Researcher: How does a nanobody grip a mostly helical surface where hydrophobic side chains lie among acidic and basic ones? That is the problem this site on a DUF892 family protein from a Chloroflexota bacterium poses.

Target: MGTKTDASKLIRDLGRVLPLLARDAMAAAMAAGTLPGPEGVAMAPQLRAVAAEETRDVESVAARIASLGGSPSLGLEALEAPRTRRASLKWLAKMQRESIDALVEAIPADADDAEGEATEHLLEHLISRKRDTVEILERAGR

Starting nanobody: QVQLQESGGGLVQPGGSLRLSCAASGTGGLSDLVGWYRQAPGKERELVASIFSDGGTTYAESVEGRFTISRDNVKNTLYLQMNSLKPEDTAMYYCRDFETKSWGQGTQVTVSS

In silico complex, binder last:
Amino acid sequence: MGTKTDASKLIRDLGRVLPLLARDAMAAAMAAGTLPGPEGVAMAPQLRAVAAEETRDVESVAARIASLGGSPSLGLEALEAPRTRRASLKWLAKMQRESIDALVEAIPADADDAEGEATEHLLEHLISRKRDTVEILERAGR
Amino acid sequence: QVQLQESGGGLVQPGGSLRLSCAASGTGGLSDLVGWYRQAPGKERELVASIFSDGGTTYAESVEGRFTISRDNVKNTLYLQMNSLKPEDTAMYYCRDFETKSWGQGTQVTVSS
Repeated sequence: MGTKTDASKLIRDLGRVLPLLARDAMAAAMAAGTLPGPEGVAMAPQLRAVAAEETRDVESVAARIASLGGSPSLGLEALEAPRTRRASLKWLAKMQRESIDALVEAIPADADDAEGEATEHLLEHLISRKRDTVEILERAGR
Repeated sequence: QVQLQESGGGLVQPGGSLRLSCAASGTGGLSDLVGWYRQAPGKERELVASIFSDGGTTYAESVEGRFTISRDNVKNTLYLQMNSLKPEDTAMYYCRDFETKSWGQGTQVTVSS
């Protein structure tokens, strides 16, 4: 039998995820502005849309942390966009996959109460969109 | 409704191996995301590994490199190959289907010297 959701654990797990989401959003924005060549430039609108969506993901997770009584905080390590289109797309896809791993790990094991259910729903939504993004990036980087 | 049944647990010496199975029965079989959790006495249930229907996997840091998750979508069976077992791996292991939120009854793994 599962136990009720521990808000402190949810806050910690979401806190680990939050900087990865912000990193992904910023990396996509950087790539939208820097991808070289005509194929890279043609991808800019799509990458800009990904950056906007993932910025909203940061807002959603921060709001969830705040609603649980936590204080969201965020630090980013330096990002350096690779020099070629293919390397940049692989770089973005790798970050998305790392974030998917962290999101799955954050899904509450004991999701029997409303708090756990709401967090699980949010995380699954983010996972689904990021899996779609990975597919797009990997196809484009072939 | 999916019903999950784990098997393959037991007593093993440190450094040993076990292979866990989780058979899914009922309508639909295994969902897109399934995984293994474990719970040691006095601790919270924790994710060990998960796998998507397309083969994408996630592993807890404490088991990476030692455990391998796999699934057979024809047999609707989830597996966990556990190598280089350590005493800290001692726990009740549970199969979870994330979409149906179903849990198995668990299978005990005991690693003792």

Modeller: It has to cover the hydrocarbon without stranding a charge. All structures and binding effects here are predictions from modelled interfaces, not measurements. Numbering runs sequentially along each chain, without an antibody scheme. Each variant is compared with the reference, the best design so far.

Researcher: In CDR3, the binder's Arg96 forms a salt bridge with the target's Glu120 and a hydrogen bond to its Pro108 backbone. Does the R96Q variant hold on as well as before?

Modeller: No, its predicted hold is far weaker, and it has no reliable placement. Glutamine is shorter and neutral, so it probably cannot link those two partners.

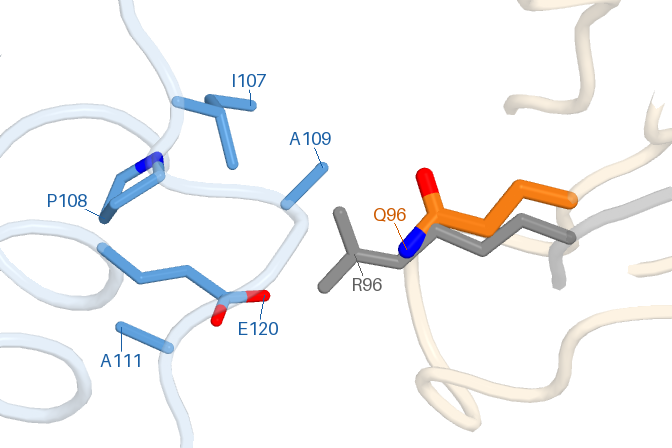
R96Q near the target's Pro108 and Glu120, with the old side chain gray, the new one orange and target residues blue. The close-ups each come from a single predicted structure, whose polar contacts are dashed; the description keeps to bonds found in a majority of the models.

Researcher: Ser50 in CDR2 only grazes the target's Val104. Does S50V reduce the hold?

Modeller: Yes, the predicted hold drops sharply, leaving no trustworthy arrangement. So light a contact doesn't explain that, though a branched side chain may crowd its neighbours.

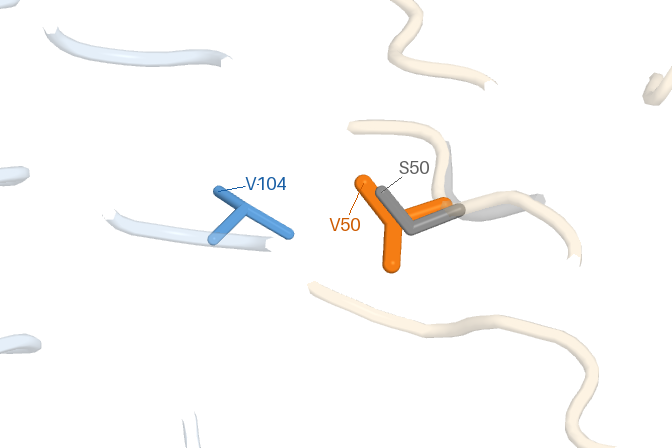
S50V beside the target's Val104.

Researcher: Gly56 in CDR2 has no lasting target contact. True or false: G56D makes a weaker binder.

Modeller: False, it is predicted to bind more strongly and becomes the reference. Asp56 pairs with the target's Arg97 and Arg131, while the binder's Asp32 gives up Arg131. One carboxylate serving two arginines seems worth that trade.

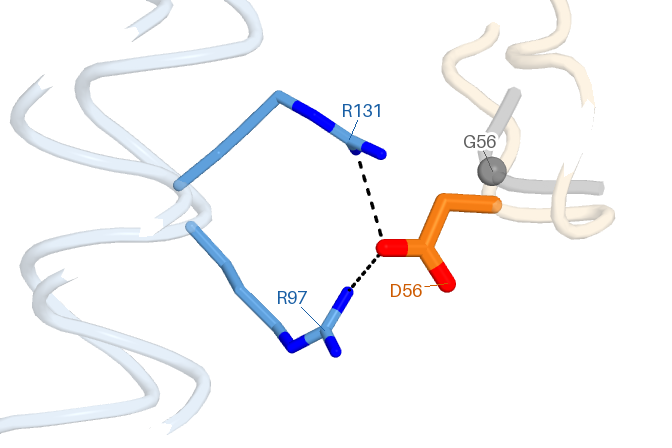
G56D with the target's Arg97 and Arg131.

Researcher: Thr58 in CDR2 rests against the target's Asp101. Should T58V be avoided?

Modeller: Not necessarily; it is about neutral in the prediction, so the reference stands. Val58 touches both Asp101 and Val104, but the binder's Lys101 loses its salt bridge to Glu117. The changes may offset each other.

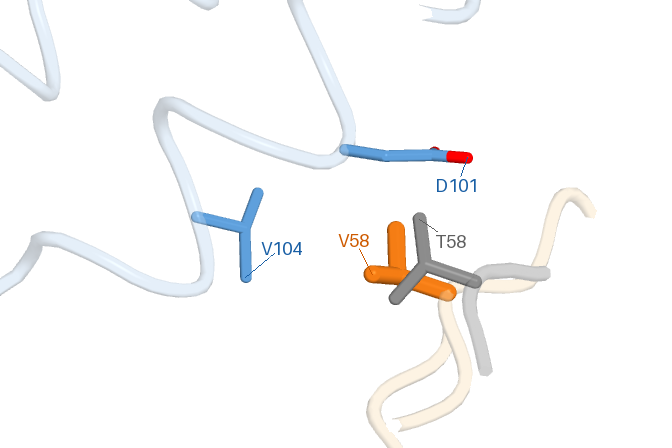
T58V with the target's Asp101 and Val104.

Researcher: In the reference, that CDR3 lysine still pairs with the target's Glu117. Does K101R hold on as well?

Modeller: Yes, and the computed hold is even better, so we keep it. Arg101 lies against both Glu117 and Glu120 and forms salt bridges with each. Its broad guanidinium group probably spans two acids more easily than lysine's amine.

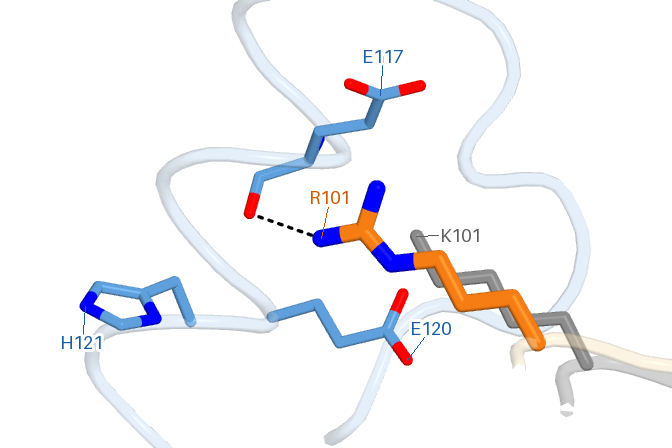
K101R with the target's Glu117, Glu120 and His121.

Researcher: Phe52 in CDR2 sits against the target's Ile127 and Arg131. Does F52W loosen the grip?

Modeller: Yes, the predicted grip is much looser. The binder shifts, with Trp52 meeting Arg97 and Ile100 and hydrogen bonding to Asp101. New bonds form to the target's Asp110, and the binder's Asp32 regains Arg131, but its Asp54 and Asp56 both lose that arginine. In this setting, the larger ring seems to fit only by displacing the interface.

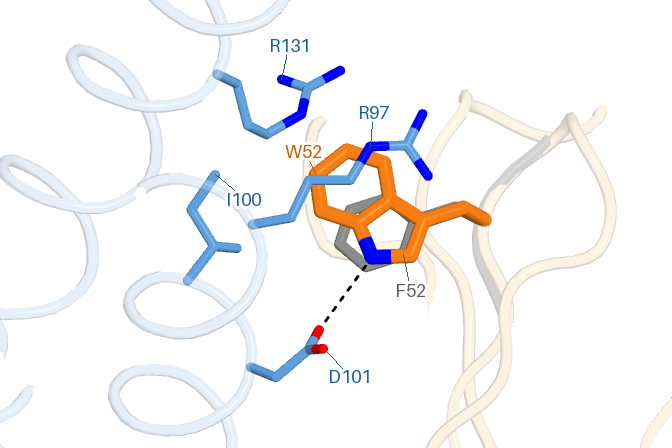
F52W with the target's Arg97, Ile100, Asp101 and Arg131, the old binder laid onto the new pose.

Researcher: Back to Arg96, which links the target's Glu120 and Pro108 backbone. True or false: R96K weakens binding.

Modeller: True, predicted binding is far weaker. Lys96 keeps the salt bridge but loses the backbone hydrogen bond. Charge alone appears insufficient without arginine's reach and extra donors.

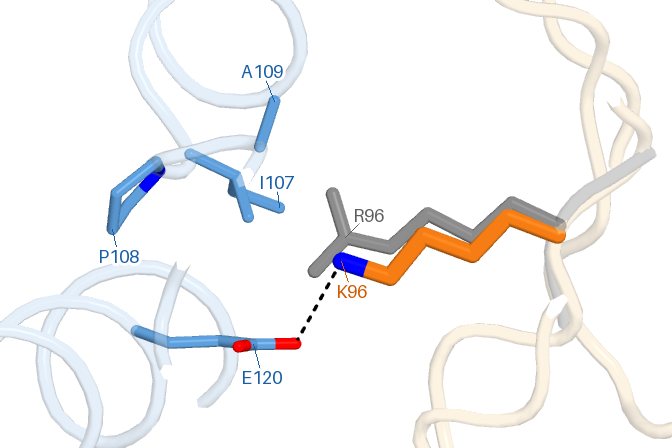
R96K near the target's Pro108 and Glu120.

Researcher: Thr58 now hydrogen bonds to the target's Asp101, and Phe98 in CDR3 leans on its Ile107. Should T58I/F98L be avoided?

Modeller: Yes, computed binding drops steeply. Ile58 touches Asp101 and Val104 without the hydrogen bond, Leu98 still meets Ile107, and the binder's Arg45 gains a salt bridge to Asp110. Extra bulk at 58 or the missing ring at 98 could be responsible; the pair doesn't separate them.

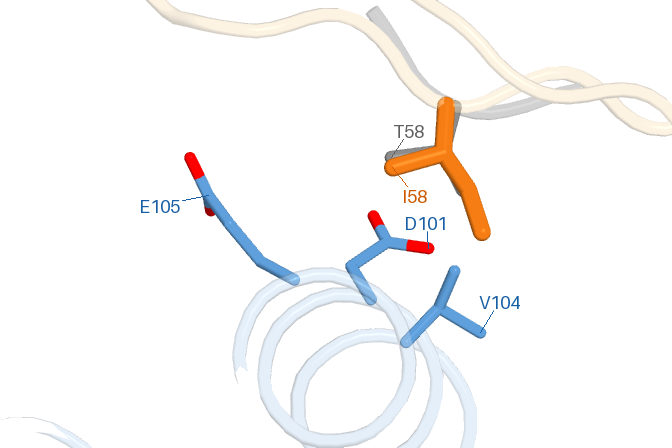
T58I with the target's Asp101, Val104 and Glu105.

Researcher: Tyr59 in CDR2 just brushes the target's Glu105. Does Y59N hold on as well as before?

Modeller: Yes, about as well in the model, and it isn't adopted. Asn59 has no persistent contact, Phe98 picks up the target's Val104, and Thr58 loses its hydrogen bond. Position 59 looks peripheral.

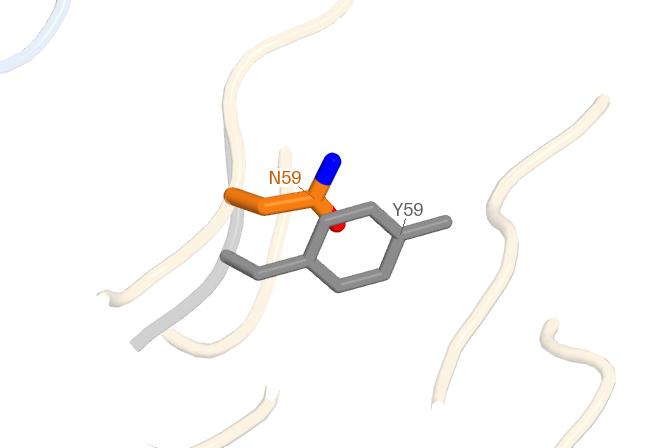
Y59N, with no target residue close enough to be drawn.

Researcher: Asp56 pairs with the target's Arg97 and Arg131, Thr58 bonds to its Asp101, and Phe98 covers its Ile107. Does D56Y/T58K/F98K reduce the hold?

Modeller: Yes, the expected hold is greatly reduced, and no dependable complex emerges. Removing the acid and putting charges near hydrophobic residues could both hurt, but no single mutation can be blamed.

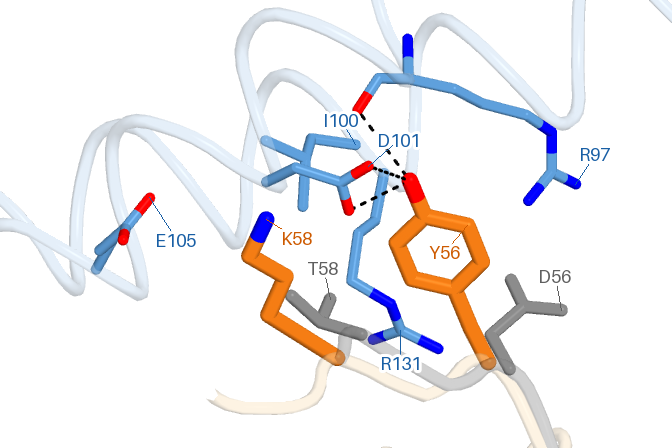
D56Y/T58K near the target's Arg97, Asp101 and Arg131.

Researcher: Take Asp56 and Phe98 again, along with Arg96 and its bonds to the target's Pro108 and Glu120. True or false: D56S/R96A/F98L makes a weaker binder.

Modeller: True, much weaker by prediction. Ser56 scarcely reaches Arg131, Ala96 has no stable contact, and Leu98 meets Ile107 and Ala109. The binder's Arg101 also loses its bridge to Glu117. Fresh salt bridges from its Asp32 and Glu44 apparently cannot replace the lost ones.

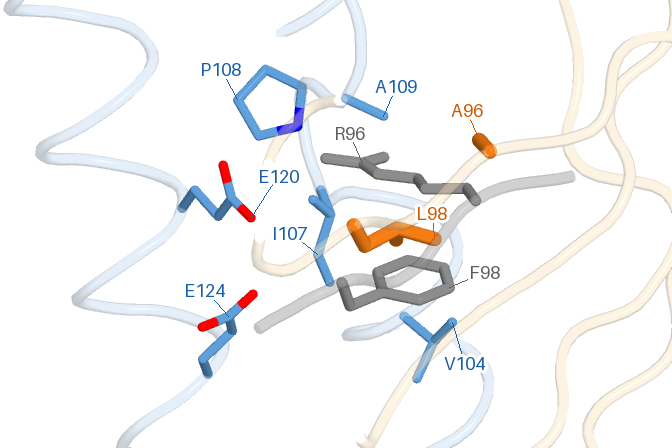
R96A/F98L near the target's Ile107, Pro108, Ala109 and Glu120.

Researcher: With Thr58 still bonded to the target's Asp101 and Phe98 on its Ile107, should T58V/F98Y be avoided?

Modeller: No, it boosts predicted binding, and both mutations enter the reference. Val58 trades the hydrogen bond for contact with Val104 while staying against Asp101, and Tyr98 remains on Ile107. T58V alone is neutral in an earlier background, which hints at a role for tyrosine, but its contacts show no clear cause.

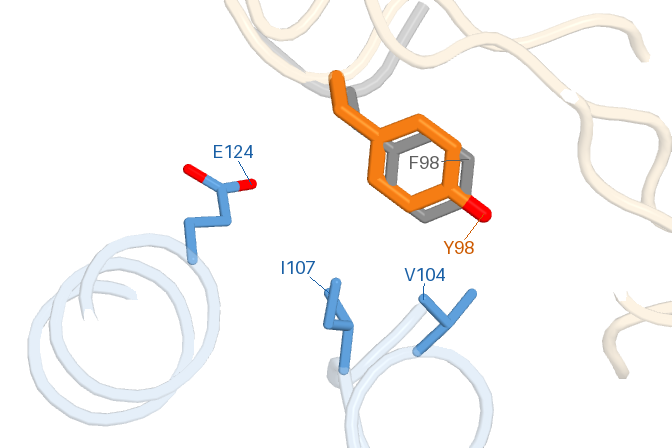
F98Y with the target's Val104, Ile107 and Glu124.

Researcher: In CDR1, Gly29 has no regular contact and Leu33 skims the target's Val104. Phe52 now touches its Ile100, Val104, Ile127 and Arg131. Does G29S/L33F/F52W hold on as well?

Modeller: Yes, the modelled hold is better still, making this the reference. Ser29 makes no lasting contact, Phe33 covers Val104 and Ile107, and Trp52 lies on Val104, Ile127 and Arg131. The two rings may cover the hydrophobic patch more fully together. Since F52W alone fares badly in an earlier background, its effect seems to depend on the surrounding residues.

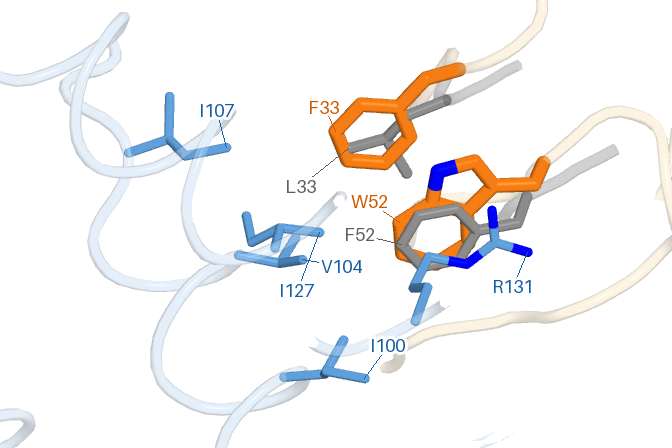
L33F/F52W with the target's Val104, Ile107, Ile127 and Arg131.

Researcher: Starting from those Trp52 contacts, and with Asp56 paired to the target's Arg97 and Arg131, does W52F/D56K reduce the hold?

Modeller: Yes, the predicted loss is large. Phe52 keeps Ile127 and Arg131 but misses Val104, and Lys56 hardly meets Arg97. The binder's Leu47 also leaves Val104, and Arg96 loses its backbone bond. Repulsion between lysine and the target's arginines is plausible, though the smaller ring may contribute.

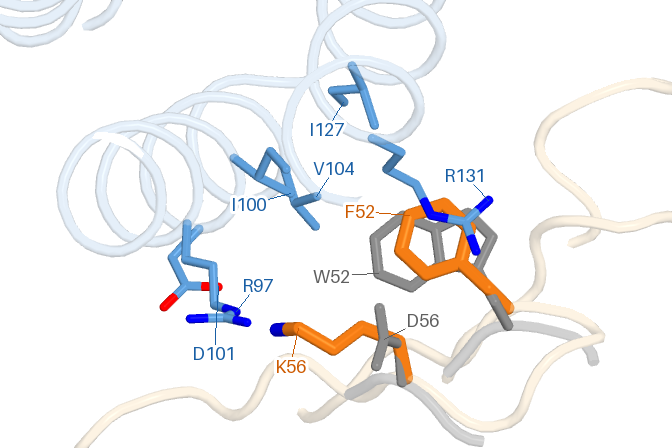
W52F/D56K with the target's Arg97, Val104, Ile127 and Arg131.

Researcher: The binder's Arg101 now rests on the target's Glu117 and pairs with Glu120. True or false: R101L weakens binding.

Modeller: True, computed binding is far weaker, with no convincing docked position. Leucine offers those acids no countercharge, which probably explains it.

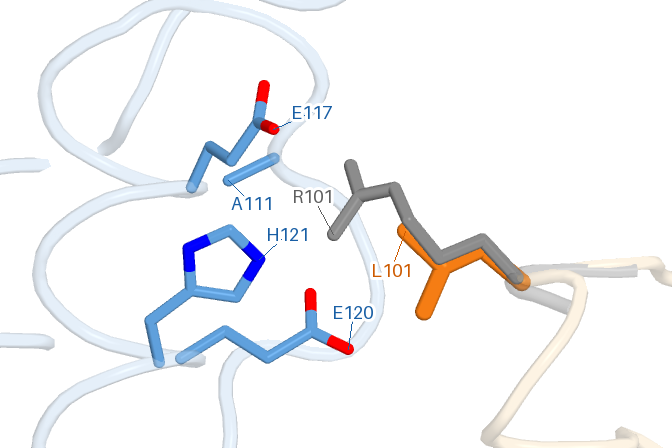
R101L near the target's Glu117 and Glu120, the variant laid onto the earlier design's pose.

Researcher: Asp56 bridges the target's Arg97 and Arg131, and Tyr98 contacts its Ile107. Should D56K/Y98F be avoided?

Modeller: Yes, predicted binding falls heavily, and the placement is uncertain. Phenylalanine works at 98 in earlier references, so charge reversal is the likelier cause, although it is never tested alone.

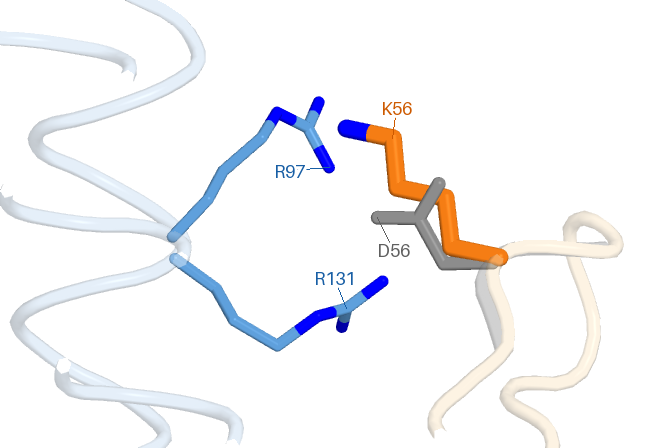
D56K near the target's Arg97 and Arg131, the variant laid onto the earlier design's pose.

Researcher: Which design comes out best overall?

Modeller: The one carrying G29S/L33F/F52W/G56D/T58V/F98Y/K101R. It has a confidently modelled interface and is predicted to bind far better than the start.

Final nanobody: QVQLQESGGGLVQPGGSLRLSCAASGTGSLSDFVGWYRQAPGKERELVASIWSDGDTVYAESVEGRFTISRDNVKNTLYLQMNSLKPEDTAMYYCRDYETRSWGQGTQVTVSS

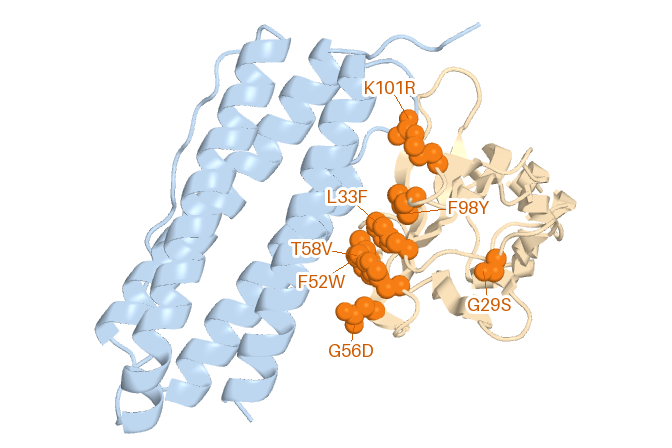
The whole final complex, with the target pale blue, the binder pale orange and side chains that differ from the start as orange spheres.

Researcher: So what does this target want from a binder?

Modeller: The predictions favor a hydrophobic centre flanked by matched charges. Aromatic binder residues at 33, 52 and 98 cover the target's Val104, Ile107 and Ile127, helped by Leu47 and Val58, while framework residues Tyr37, Arg45 and Trp103 meet its Ala109. On one side, the binder's Asp54 and Asp56 face the basic patch of Arg97 and Arg131. On the other, its Arg96 links Glu120 to the Pro108 backbone, and its Arg101 sits by Glu117 and Glu120.

They argue against replacing Arg96, even with lysine, and against leucine at 101 or valine at 50. Combinations that remove the acid at 56 or the ring at 98 also fare poorly. Tryptophan at 52 is favored only in the company of the other mutations, so it should be judged together with its neighbours.